Scientist: The surface this minibinder covers is an arginine-rich helix and the C-terminal tail of bacterial small ribosomal subunit protein uS15.

The target sequence is MSITPSKKSELISEYRIKEGDTGSAYVQCAILSERIRNLTEHLRIHKKDYHCRRGLMVLVCKRRKRLQYIKNKYGSDLYLDLVKKLGIRDVFH

The starting binder is SPGETPDELVARMMRELLDIIRAGADPRESYRRFARRARREVSGMPRAVAEEVSFIINAVGEYVEGARSAEAVISLLEEVAAILE

Folding the sequences together gives this model.
């Protein structure tokens, strides 16, 4: 399930910390987390929507790769701040 | 196993990995048996699913070797299991 343009703009504004790749990856993780939340809620109602379930796994994988990139390139402090702000579990320590 | 959907297969694998972590008595042998069987099953999954499942399997292997905490791995397993339940 996609997100609305207004919600996307909101996330971009909220999660932009600085210009450049760090800010872009930070925003991308926030957008992925919102899409994951929306698909998760959809699947609680439509439990047999197997195409949506596969899509959810793809988004989770993409977010994990973005988080790994942030941790590897910009260090644990920025990574930990992001996972805390997004309310997701730290899977790399 | 015959008649098992891909989602049911992944859910079963997550439960089996949770059992390895919780059992405690012989996690290395249990993990080794699981990993041998899982290699074939993972190779038949769609690419993104296979990548995520392989990441989780490797994370449990790191726990078994003492390089990763149980809490982080349990949380990861529970997240994926919740998607599939």
């Amino acid at each position: 399930m996609s997100i609305t343009p207004s919600k996307k703009s909101e996330l971009i504004s909220e999660y932009r910390i600085k210009e450049g790749d760090t800010g872009s990856a930070y925003v991308q993780c926030a957008i992925l987390s919102e899409r994951i939340r929306n698909l998760t809620e959809h699947l609680r109602i439509h439990k047999k929507d197997y195409h949506c379930r596969r899509g959810l796994m793809v988004l989770v994988c993409k977010r994990r790769k973005r988080l790994q990139y942030i941790k590897n390139k910009y260090g644990s402090d920025l990574y930990l701040d992001l996972v805390k702000k997004l309310g997701i579990r730290d899977v790399f320590h | 196993s015959p008649g098992e959907t891909p989602d049911e297969l992944v859910a079963r694998m997550m439960r089996e990995l949770l059992d390895i972590i919780r059992a405690g008595a012989d996690p290395r042998e249990s993990y080794r048996r699981f990993a041998r069987r899982a290699r074939r099953e993972v190779s038949g999954m769609p690419r993104a699913v296979a990548e995520e499942v392989s990441f989780i399997i490797n994370a449990v292997g790191e726990y078994v070797e003492g390089a990763r905490s149980a809490e982080a791995v349990i949380s990861l397993l529970e997240e994926v299991a919740a998607i599939l339940e």

Colleague: The binder faces it mainly with helices 3 and 4. All structures and binding outcomes here are computed predictions, not laboratory measurements.

Scientist: Does A72L, in helix 4, weaken or strengthen the binder's grip?

Colleague: It weakens the predicted grip. Binder Ala72 only grazes target Asp90 and His93, and with leucine the binder has no reliable placement. There may be too little room for the larger side chain.

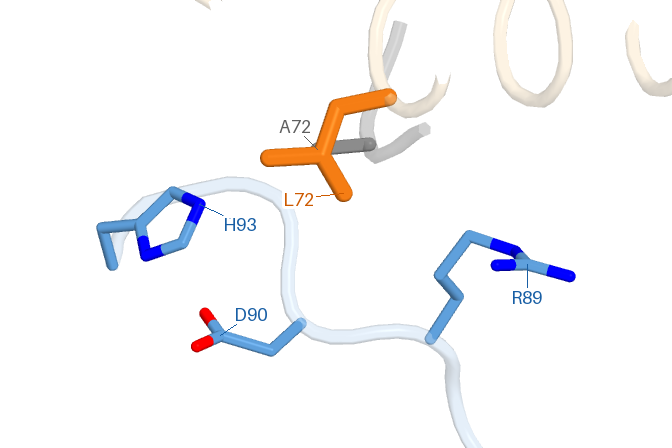
A72L beside target Arg89, Asp90 and His93, with the old side chain gray, the new one orange and target residues blue. Only one of the repeated predictions is pictured each time, with dashes for its possible hydrogen bonds; the discussion ignores those that don't recur across predictions.

Scientist: Do F55H, R68E and E79R together reduce affinity?

Colleague: Yes, predicted affinity falls. Originally, binder Phe55 rests against target Arg64 and Phe92, binder Arg68 hydrogen-bonds to the target's Val91 backbone, and binder Glu79 pairs with target Arg63. The variant's position is uncertain. Arginine facing arginine could repel, but no substitution can be blamed individually.

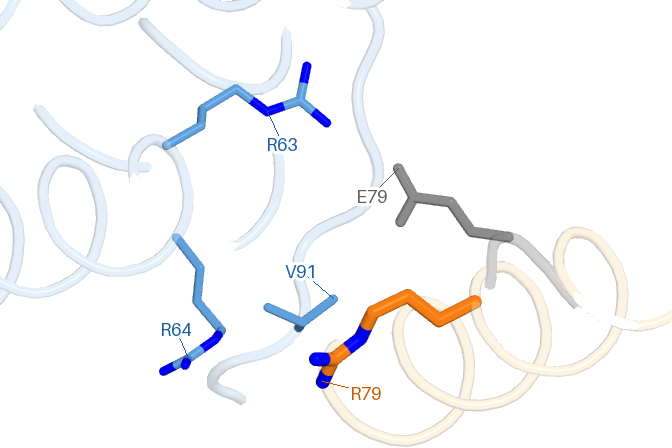
E79R overlaid on the earlier pose, with target Arg63, Arg64 and Val91.

Scientist: Does L84M, at the end of helix 4, disrupt association?

Colleague: No, it promotes predicted association, and this becomes the working design. Binder Leu84 hydrogen-bonds through its backbone to target Arg53, whereas methionine lies against target Arg53 and Met57. Its flexible, unbranched chain probably fits better, although binder Glu79 loses its salt bridge.

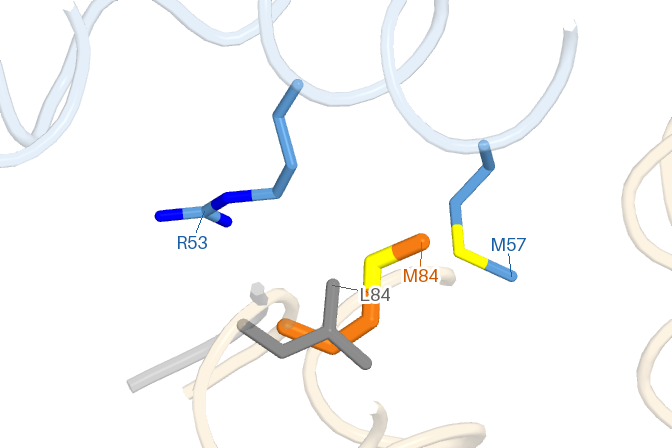
L84M with target Arg53 and Met57.

Scientist: Does M84E loosen or tighten the grip?

Colleague: It greatly loosens the modelled grip. Methionine's packing against target Arg53 and Met57 gives way to an unresolved pose. Despite the nearby arginine, this spot seems to prefer a nonpolar chain to a carboxylate.

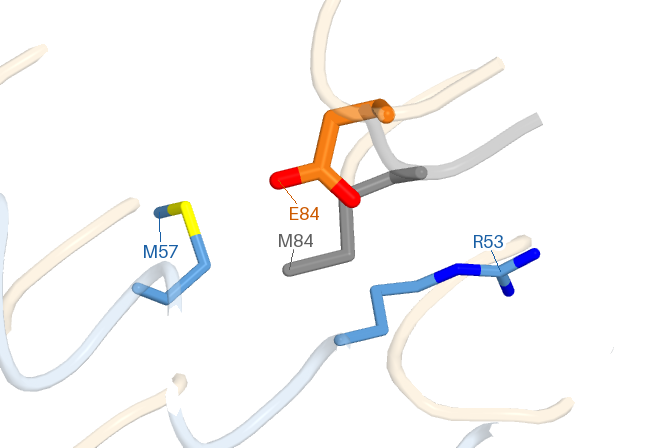
M84E overlaid on the earlier pose, with target Arg53 and Met57.

Scientist: Is affinity reduced by E52Q and F55V in helix 3, with E85A at the terminus?

Colleague: Yes, computed affinity drops, and the binder sits differently. Binder Glu52 has a salt bridge to target Arg64, while glutamine lies against target Arg54 and Met57. Binder Phe55 spans target Arg64, Val91 and Phe92, while valine meets only Met57. Binder residue 85 loses its backbone hydrogen bond to target Arg53. Any of these losses could matter.

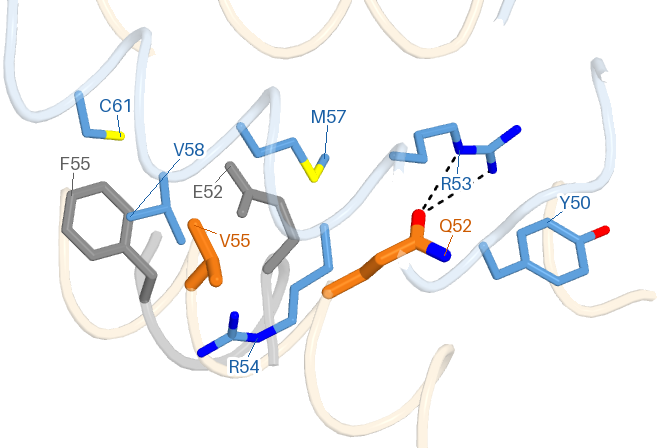
E52Q and F55V, binders overlaid, with target Tyr50, Arg53, Arg54, Met57, Val58 and Cys61.

Scientist: Does R68M, in the loop between helices 3 and 4, disrupt association?

Colleague: Yes, predicted association suffers severely. The hydrogen bond from binder Arg68 to the target's Val91 backbone disappears, and in an altered pose methionine just brushes target Gln68. Methionine's side chain cannot donate that bond, which suggests the arginine anchors the target's tail.

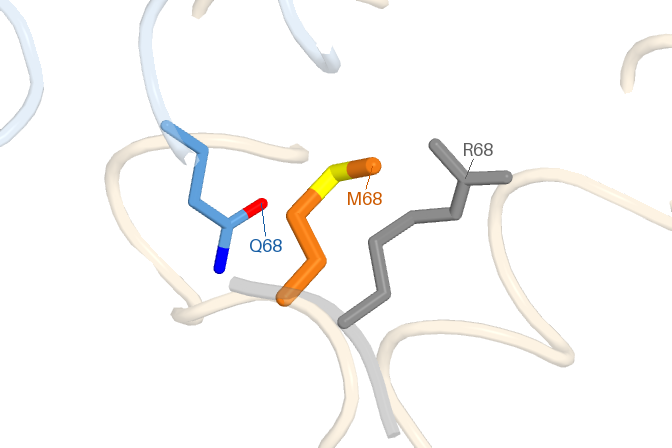
R68M, binders overlaid, with target Gln68.

Scientist: Does D7Y, in helix 1, weaken or strengthen the grip?

Colleague: It weakens the expected grip. Binder Asp7 forms a salt bridge with target Arg53, whereas tyrosine leans on target Arg54. Binder Met84 also loses touch with target Arg53. Ring packing apparently cannot replace the charge pairing.

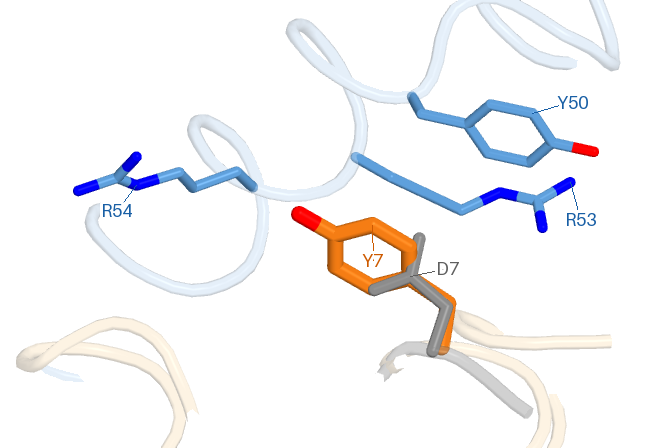
D7Y with target Tyr50, Arg53 and Arg54.

Scientist: Do E52H, R68M and M84I reduce affinity?

Colleague: Yes, predicted affinity falls sharply. These substitutions replace the binder's partners for target Arg64, Val91 and Met57, and no dependable pose emerges. R68M is very damaging alone, so this design says little about the other two.

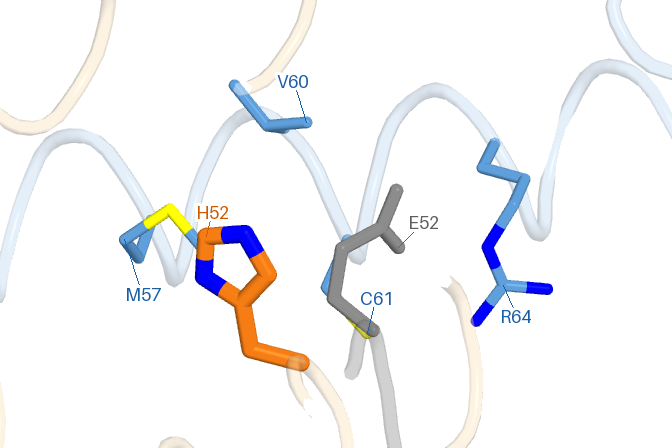
E52H overlaid on the earlier pose, with target Met57, Val60, Cys61 and Arg64.

Scientist: Do M14L and I20L in helix 1, with F34I in helix 2, disrupt association?

Colleague: No, modelled association improves, and all three join the working design. None keeps a target contact before or after. Elsewhere, binder Asp7 switches its salt bridge from target Arg53 to Arg54, binder Glu8 hydrogen-bonds to target Tyr50, and binder Met45 meets target Arg54, while binder Met84 leaves target Arg53. Internal repacking may adjust how the helices face the target.

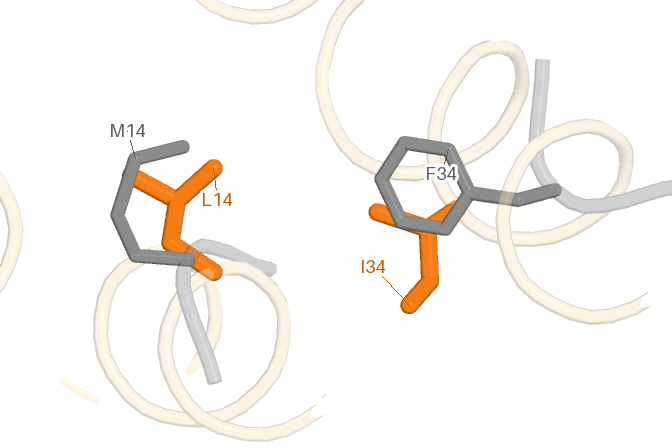
M14L and F34I, with no target residue near enough to draw.

Scientist: Is the grip weaker or stronger with A48Y, in helix 3?

Colleague: Weaker, in the prediction. Binder Ala48 nestles against target Val58 and Cys61, but tyrosine meets target Tyr50 in a different pose. The ring is probably too large for the original site.

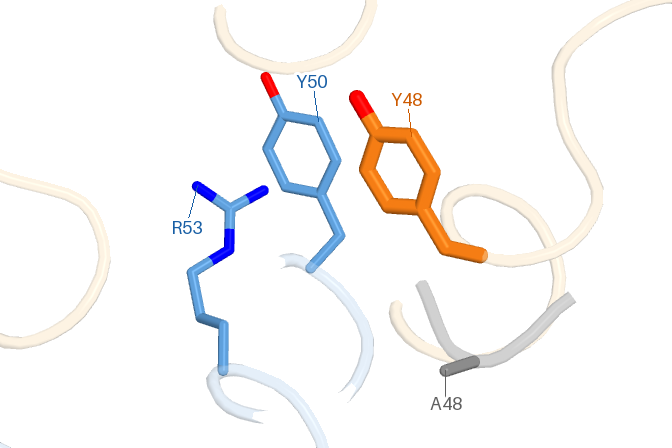
A48Y, binders overlaid, with target Tyr50 and Arg53.

Scientist: Do D7Q, E51N and V80Y lower affinity?

Colleague: Yes, computed affinity is far lower, and the pose changes. Binder Asp7 and Glu51 give up salt bridges to target Arg54 and Lys65. Binder Val80 touches target Met57; tyrosine also bonds to that residue's backbone and reaches target Val60. Lost charge, added bulk or both could be responsible.

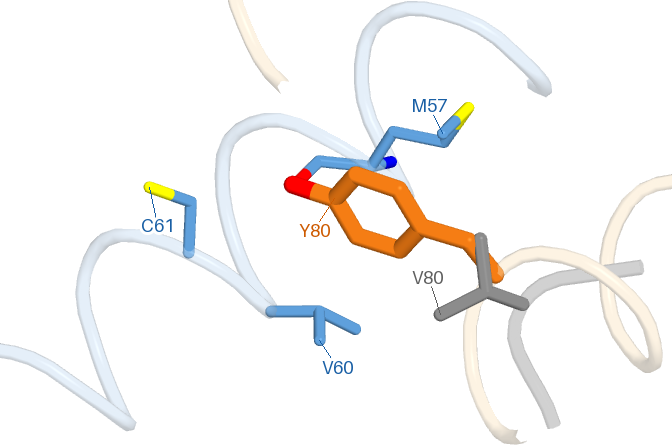
V80Y with target Met57, Val60 and Cys61.

Scientist: Does E8F, in helix 1, disrupt association?

Colleague: No, predicted association is essentially unaffected, and the working design keeps Glu8. Its hydrogen bond to target Tyr50 goes, and phenylalanine finds no lasting contact, so that bond seems to contribute little.

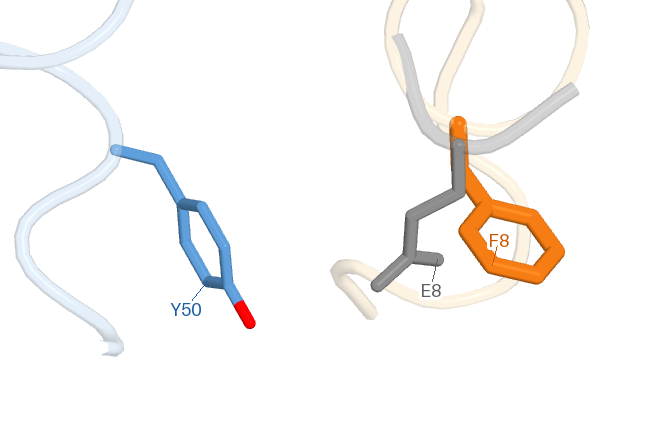
E8F with target Tyr50.

Scientist: Does F55E weaken or strengthen the grip?

Colleague: It greatly weakens the predicted grip. Binder Phe55 covers target Arg64, Val91 and Phe92, whereas glutamate pairs with target Lys65. Binder Ala48 and Glu52 lose some packing, while binder Leu76 and Glu79 gain contacts with target Arg64. Even on this basic surface, a broad nonpolar ring appears to be worth more here than new salt bridges.

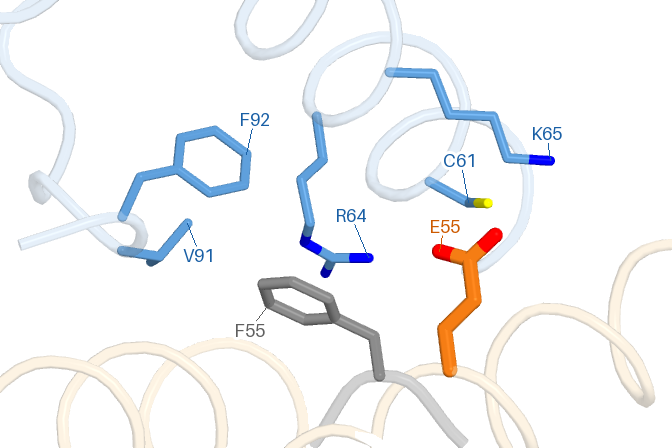
F55E with target Cys61, Arg64, Lys65, Val91 and Phe92.

Scientist: Do V49A, R68K and L76Q reduce affinity?

Colleague: Yes, expected affinity drops steeply, and the binder shifts. Binder residue 49 loses target Arg54 and Met57, lysine lacks arginine's bonds to the backbone of target Val91 and His93, and binder residue 76 moves from target Val91 to Cys61. With all three changed, whether lysine alone would serve stays open.

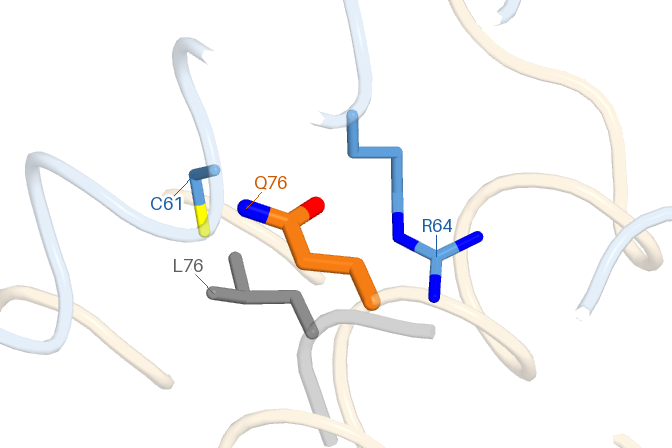
L76Q, binders overlaid, with target Cys61 and Arg64.

Scientist: Does I56T, in helix 3, disrupt association?

Colleague: No, it promotes computed association and enters the working design. Neither side chain holds a target contact. Binder Ser69 gains a hydrogen bond to the target's His93 backbone as binder Arg68 loses its own, and binder Ala72 settles against target Val91. The effect looks indirect, and the contacts do not show how threonine produces it.

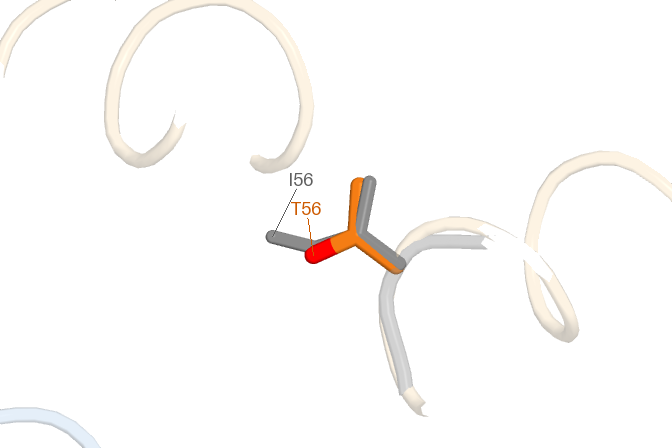
I56T, with no target residue near enough to draw.

Scientist: Does E85D loosen or tighten the grip?

Colleague: Neither, the predicted grip is essentially unchanged, so the working design keeps Glu85. Both acids merely skim target Arg53, which may be why length matters little.

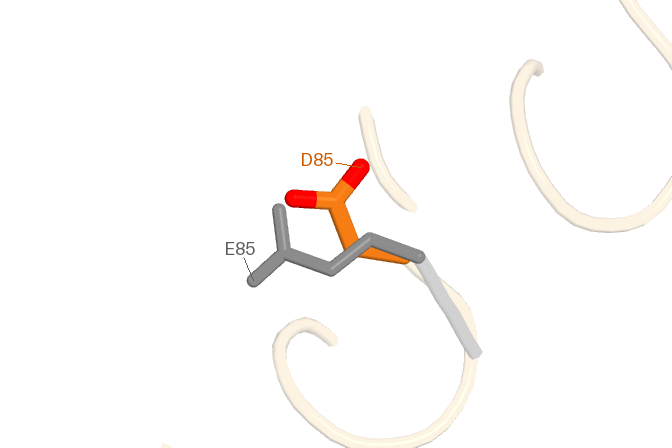
E85D, with no target residue near enough to draw.

Scientist: Do E52Y, R68F and S69L reduce affinity?

Colleague: Yes, modelled affinity is much reduced, with a different pose. Binder Glu52 contacts target Met57, Val60, Cys61 and Arg64, while tyrosine lands on target Tyr50 and Arg53. The binder's loop loses its hydrogen bonds to target Val91 and His93. Removing polar anchors from both sites plausibly explains the shift.

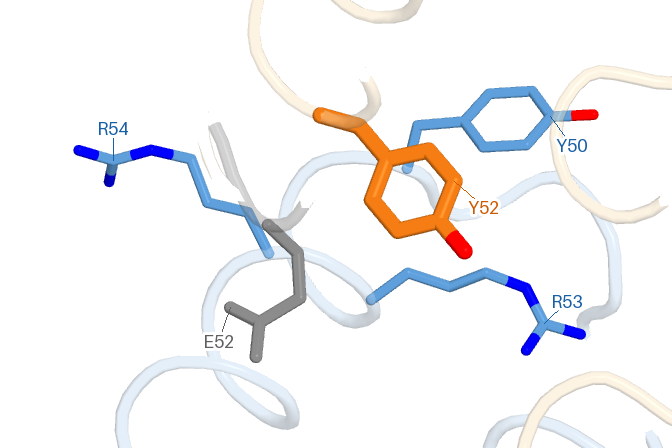
E52Y, binders overlaid, with target Tyr50, Arg53 and Arg54.

Scientist: Which design is best overall?

Colleague: The one carrying M14L, I20L, F34I, I56T and L84M. It is predicted to bind far better than the start, with a confidently modelled interface.

Its sequence is SPGETPDELVARMLRELLDLIRAGADPRESYRRIARRARREVSGMPRAVAEEVSFTINAVGEYVEGARSAEAVISLLEEVAAIME

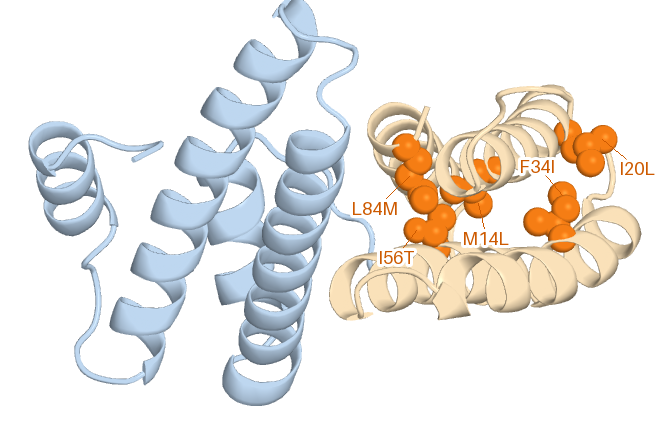
The final complex, with the target pale blue, the binder pale orange and side chains that differ from the start as orange spheres.

Scientist: What does this target want from a binder?

Colleague: The predictions favor nonpolar packing bordered by acids. Binder Val49, Val80, Ile83 and Met84 gather around target Met57, while binder Asp7, Glu51, Glu52 and Glu79 pair with target Arg54, Lys65, Arg64 and Arg63, respectively. The target's tail is held by the binder's aromatic Phe55, nonpolar Leu76, and hydrogen bonds from Arg68 and Ser69.

Single substitutions give the clearest support for the binder's Phe55, Arg68, Met84 and Asp7, and for small side chains at its positions 48 and 72. The predictions disfavor bulk at those two alanines, acid at binder positions 55 or 84, and a nonpolar residue at 68. Binder positions 8 and 85 tolerate the single changes tried. Positions without target contact deserve attention too, since they supply most of the substitutions that are kept.